Substitutions in a minibinder against a Halanaerobiaceae nucleoid-associated protein

The target is a nucleoid-associated protein from a Halanaerobiaceae bacterium.

Target sequence: MDMNNMLEQVNFIREKLAALGEELKTVSIEGTDSNNILTAVVSGNGIVRNYFFNPDQIGSINKENLIQAIVEATNDALKKARKYEIDRKKEIAGNVNIPDMPGLF

Starting binder sequence: SEEEKEELRRMLREMRRENREALREIAEYMPPEKVEKLRRMAREYKRKVRRAISPDSGASVEEVRKLLEDLRMFLAMLRIIEDELRRRSQ

All structures and effects on binding described here are computed, not measured.

1. Y29F with Q90L is a probable improvement in binding. Binder Tyr29, in helix 1, rests on target Lys89, while Phe29 also reaches Ile86 and Lys90. At the binder's C-terminus, Gln90 only grazes target Asn45, whereas Leu90 settles against Leu78, Ala81 and Arg82. Both substitutions add nonpolar contact, so either could be responsible, and both enter the parent sequence.

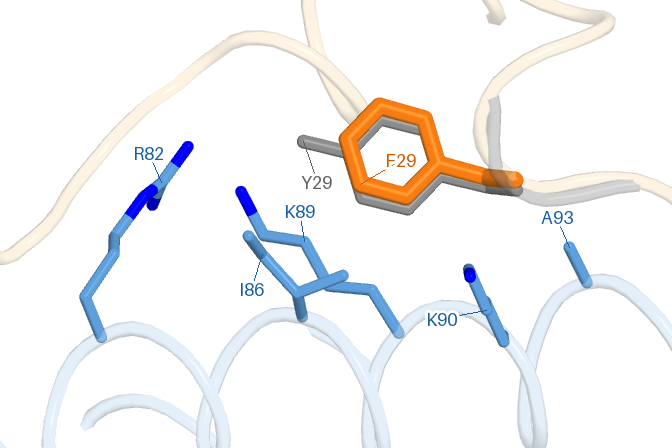
Y29F beside target Ile86, Lys89 and Lys90, with the old side chain gray, the new one orange and target residues blue. In every panel, a dashed line is a polar contact in that particular model; the text counts only contacts that most of the models share.

2. K37H with R47Q appears to impair predicted binding severely. Binder Lys37, in helix 2, lies along target Ile98, hydrogen-bonds to its backbone and forms a salt bridge with Asp100. The shorter, mostly neutral histidine hardly reaches either. Binder position 47 has no lasting contact before or after, so losing the lysine is the likelier cause. The parent sequence stays.

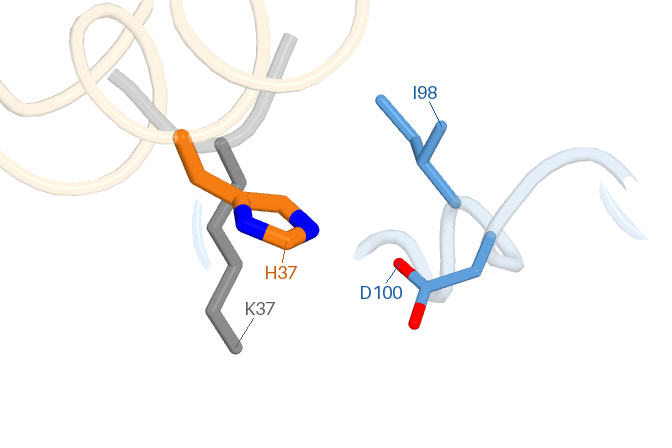
K37H near target Ile98 and Asp100, with the old binder overlaid on the new pose.

3. F29D is predicted to be strongly unfavorable for binding. Binder Phe29 covers target Ile86, Lys89 and Lys90, but with aspartate the binder cannot be placed reliably. The lysines might seem to invite an acid, yet the ring probably uses their hydrocarbon stems, which a short carboxylate covers poorly. Phe29 is kept.

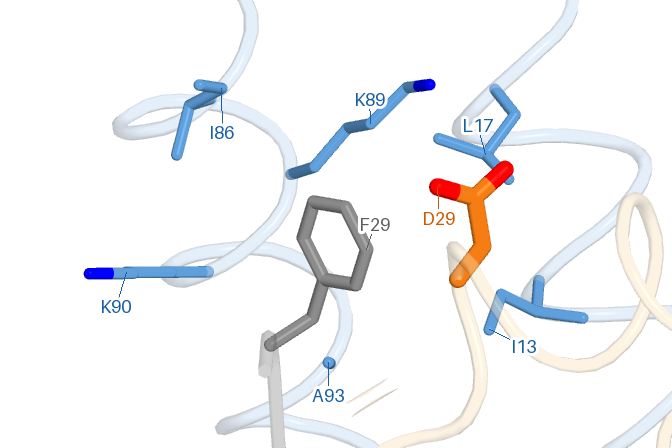
F29D overlaid on the earlier design's pose, near target Ile86, Lys89 and Lys90.

4. The M77L design is classed as affinity-enhancing in the prediction. Binder Met77, in helix 3, touches target Met3, Met6, Leu7 and Val10, and leucine keeps all but Met3. Nearby, binder Leu38 gains target Met6 and binder Ile80 gains target Arg14. The more compact side chain may let the helices seat better. Leu77 joins the parent sequence.

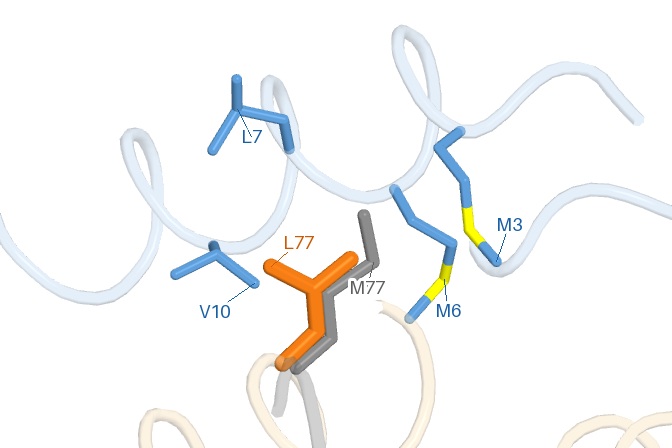
M77L against target Met3, Met6, Leu7 and Val10.

5. Affinity for the target after F29D and R47K is predicted to fall sharply. Binder Phe29 gives up its contact with target Lys89, and again no dependable pose emerges. F29D does this by itself in design 3, so the conservative swap at binder Arg47, off the interface, evidently offers no rescue. Neither is kept.

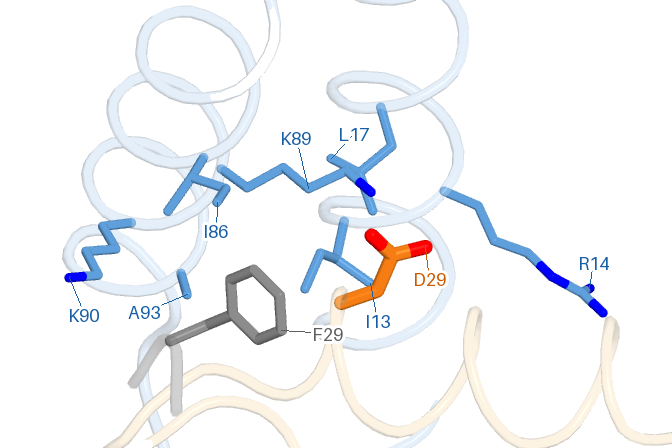
F29D overlaid on the earlier design's pose, near target Ile13, Leu17 and Lys89.

6. E84W is a probable impairment to binding. Binder Glu84, in helix 3, leans on target Arg14 and forms a salt bridge with it. Tryptophan spreads over target Val10, Ile13, Arg14 and Leu17, but the charge pair is gone and binder Ile80 loses Val10 and Arg14. The broader contact apparently does not repay those losses, and Glu84 stays.

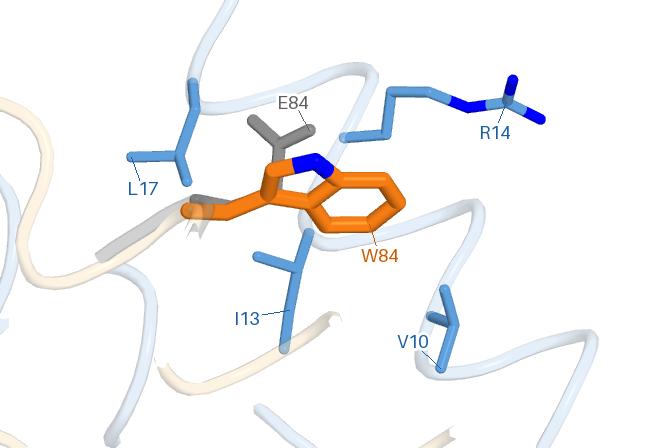
E84W against target Val10, Ile13, Arg14 and Leu17.

7. E28T with L38I appears to weaken the modelled binding. Binder Leu38, in helix 2, spans target Met6 and Ile98, while isoleucine holds only Ile98. Binder position 28 merely brushes target Lys90 in either form. I suspect that branching closer to the backbone costs the reach to Met6, although removing an acid near Lys90 could also matter. Both are dropped.

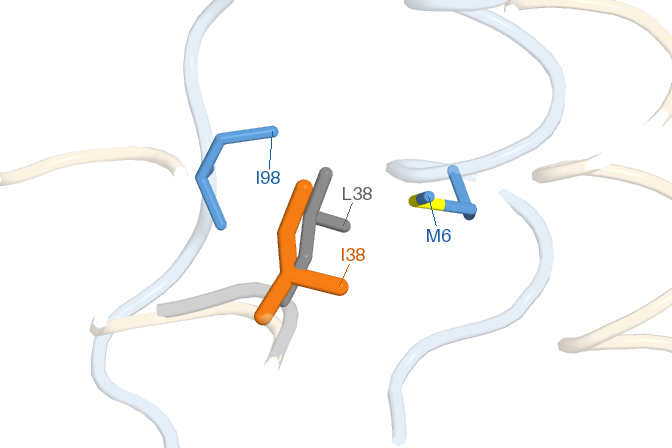
L38I with target Met6 and Ile98.

8. N19I with M73F is favorable for predicted binding. Binder position 19, in helix 1, makes no stable contact in either form. In helix 3, binder Phe73 rests on target Met3 as Met73 did, and its neighbor Phe74 now meets Met3 too. Aromatic rings suit methionine, but Ile19 could also act through the binder's fold, so the credit is unresolved. Both pass into the parent sequence.

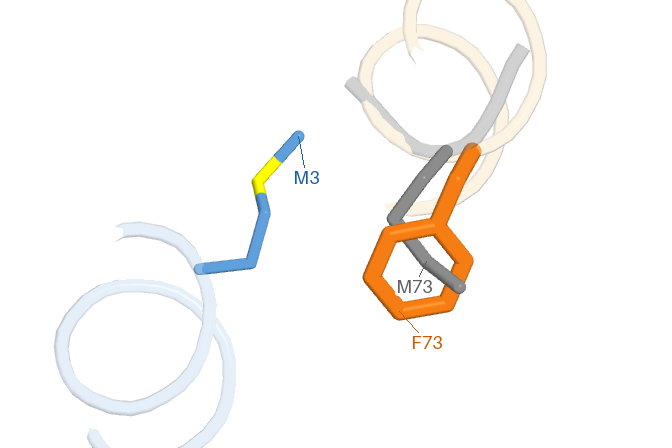
M73F beside target Met3.

9. The design with L38Y and E84W is classed as strongly affinity-reducing in the prediction. It replaces both the binder leucine spanning target Met6 and Ile98 and the glutamate paired with target Arg14, and it has no credible pose. E84W alone does less harm in design 6, which suggests that tyrosine is too bulky or polar for position 38. The parent sequence stands.

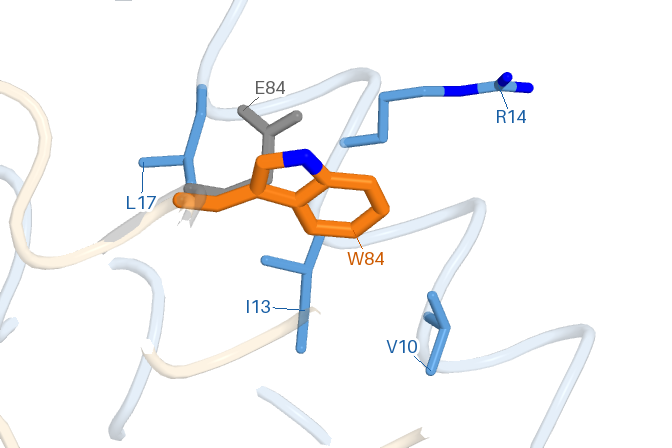
E84W near target Val10, Ile13, Arg14 and Leu17.

10. Predicted affinity after P31D and R47Y is reduced. Binder Pro31, in the loop after helix 1, sits on target Gly94, and aspartate loses that contact. Binder Lys34 picks up Gly94 but no longer rests on Val96, while position 47 remains off the interface. Proline may both supply a small nonpolar surface and stiffen the turn. Neither substitution is retained.

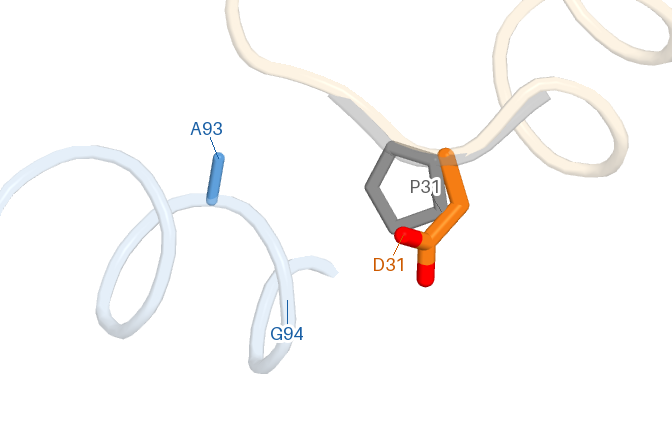
P31D near target Ala93 and Gly94.

11. E84W with L85F probably impairs binding. At the end of helix 3, binder Phe85 keeps Leu85's backbone hydrogen bond to target Lys89 and adds packing against Ile13, Leu17, Lys89 and Ala93. However, Trp84 forfeits the salt bridge to target Arg14, and binder Leu77 and Ile80 lose contacts. E84W could explain the decline, leaving the worth of Phe85 unknown. Both are set aside.

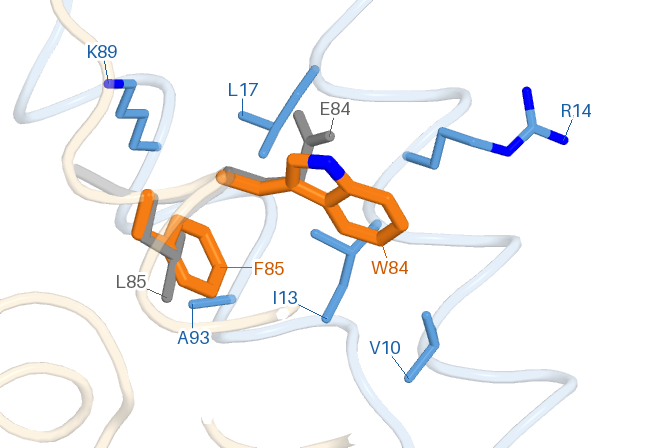
E84W and L85F among target Ile13, Arg14, Leu17, Lys89 and Ala93.

12. E84W alone, on the current parent sequence, appears to impair the computed binding. Binder Glu84 already touches target Arg14 and Leu17, so tryptophan finds no new partner. It removes the salt bridge, and binder Ile80 loses Arg14. This is good reason to think that the arginine prefers a slim, acidic neighbor, and Glu84 remains.

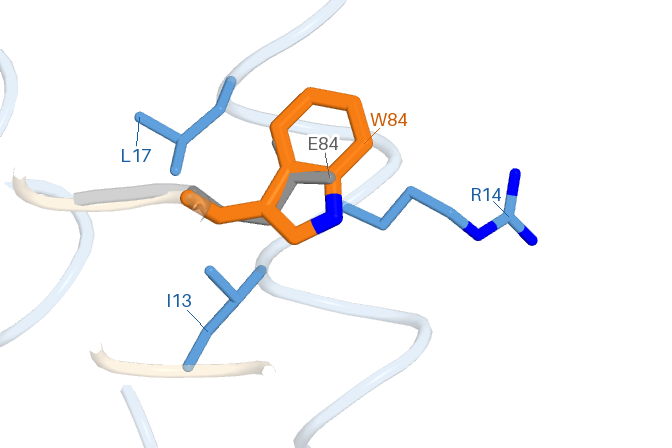
E84W beside target Ile13, Arg14 and Leu17.

13. L67M with E84W is expected to be unfavorable for binding. Binder position 67, in helix 3, stays clear of the target as leucine or methionine. Trp84 behaves as in design 12, touching target Arg14 and Leu17 without a salt bridge, and binder Ile80 again loses Arg14. That is probably explanation enough, and the parent sequence is unchanged.

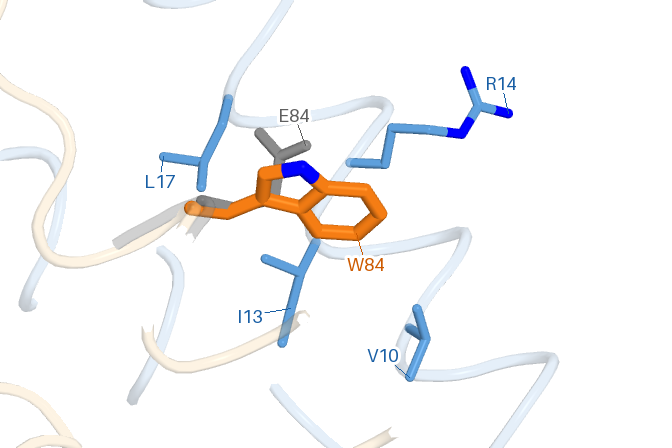
E84W with target Val10, Ile13, Arg14 and Leu17.

14. The prediction classes L38Y with L85F as strongly affinity-reducing. In the parent sequence, binder Leu38 contacts target Met6 and Ile98, and the backbone of binder Leu85 bonds to target Lys89. The new design has no trustworthy pose. Phe85 is accommodated in design 11, whereas both Tyr38 designs lose their placement, so tyrosine is the main suspect. Neither is adopted.

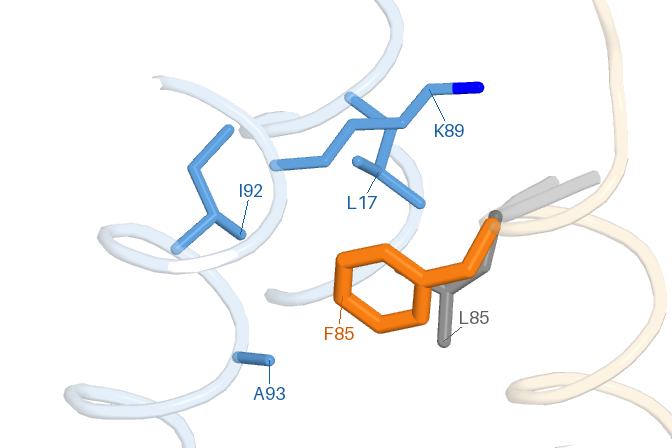
L85F near target Leu17, Lys89, Ile92 and Ala93.

15. Predicted affinity after F73M and F74Y is essentially unchanged. Both binder positions touch target Met3 before and after. This patch seems to accept more than one large, mostly nonpolar side chain, though opposing effects could be cancelling. The parent sequence keeps both phenylalanines.

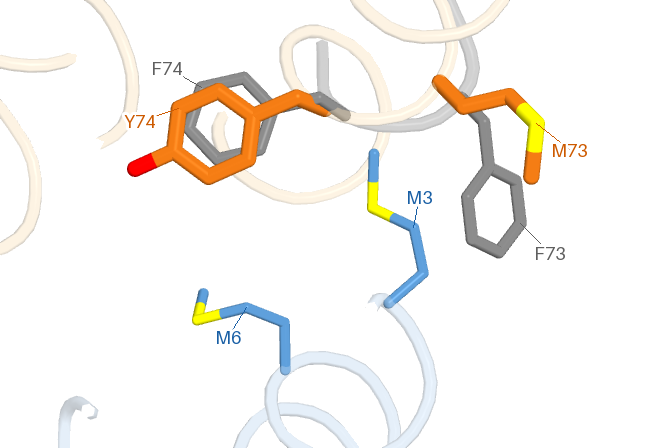
F73M and F74Y beside target Met3 and Met6.

16. K37L with L77F is a probable impairment to binding. Binder Leu37 touches target Ile98 and Asp100 but cannot make lysine's hydrogen bond or salt bridge. Binder Phe77 adds target Met1 and Gln9 to Met6 and Val10, while binder Leu38 and Met41 both lose Met6. The missing polar bonds, crowding by the ring, or both could be responsible. Neither is carried forward.

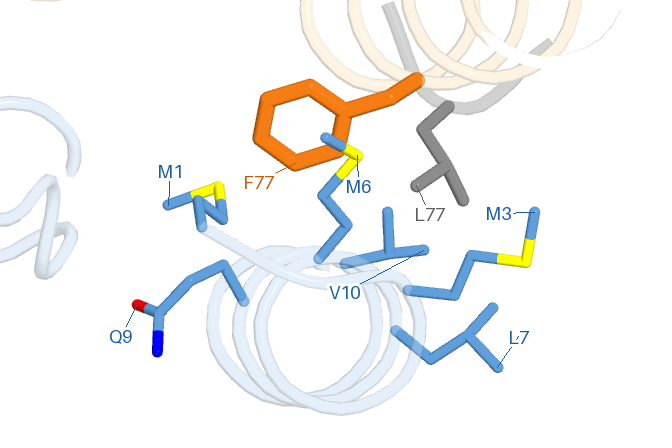
L77F among target Met1, Met6, Gln9 and Val10.

The best overall is design 8, which carries N19I, Y29F, M73F, M77L and Q90L. It has a confidently modelled interface and is predicted to bind far better than the starting binder.

Final binder sequence: SEEEKEELRRMLREMRREIREALREIAEFMPPEKVEKLRRMAREYKRKVRRAISPDSGASVEEVRKLLEDLRFFLALLRIIEDELRRRSL

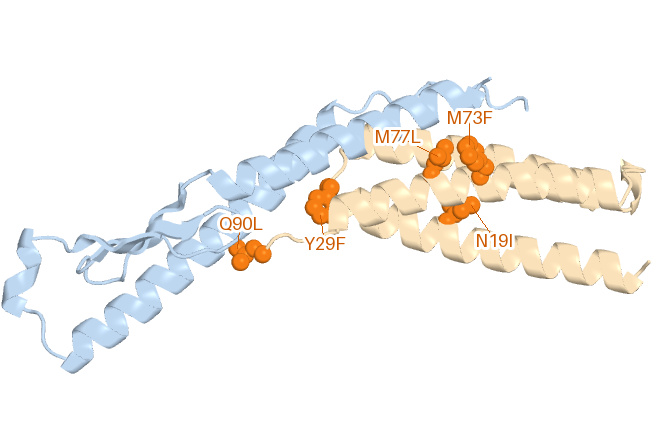
The final complex, with the target pale blue, the binder pale orange and side chains that differ from the start as orange spheres.

For this target, the predictions favor well-fitted nonpolar side chains along its N-terminal helix. Binder positions 73 and 74 cover target Met3 and allow some variety, Leu77 suits Met6 and Val10, and Ile80 and Ile81 continue the packing toward Ile13 and Arg14. Binder Leu38 links target Met6 to Ile98. On the target's later helix, the favored combination is phenylalanine at binder position 29, against Lys89 and Lys90, and leucine at binder position 90, against Leu78, Ala81 and Arg82.

The predictions also favor keeping binder Glu84 paired with target Arg14, binder Lys37 bonded to target Asp100 and the Ile98 backbone, and binder Pro31 on target Gly94. Binder Lys34, never varied, adds hydrogen bonds to the backbone of target Gly94 and Val96. The clearest things to avoid are aspartate at binder position 29 and tryptophan at 84. Replacing Lys37 or Leu38 also looks costly, though that evidence comes only from paired substitutions. A larger side chain that touches more of this target is not expected to help if it displaces its neighbors or breaks a salt bridge.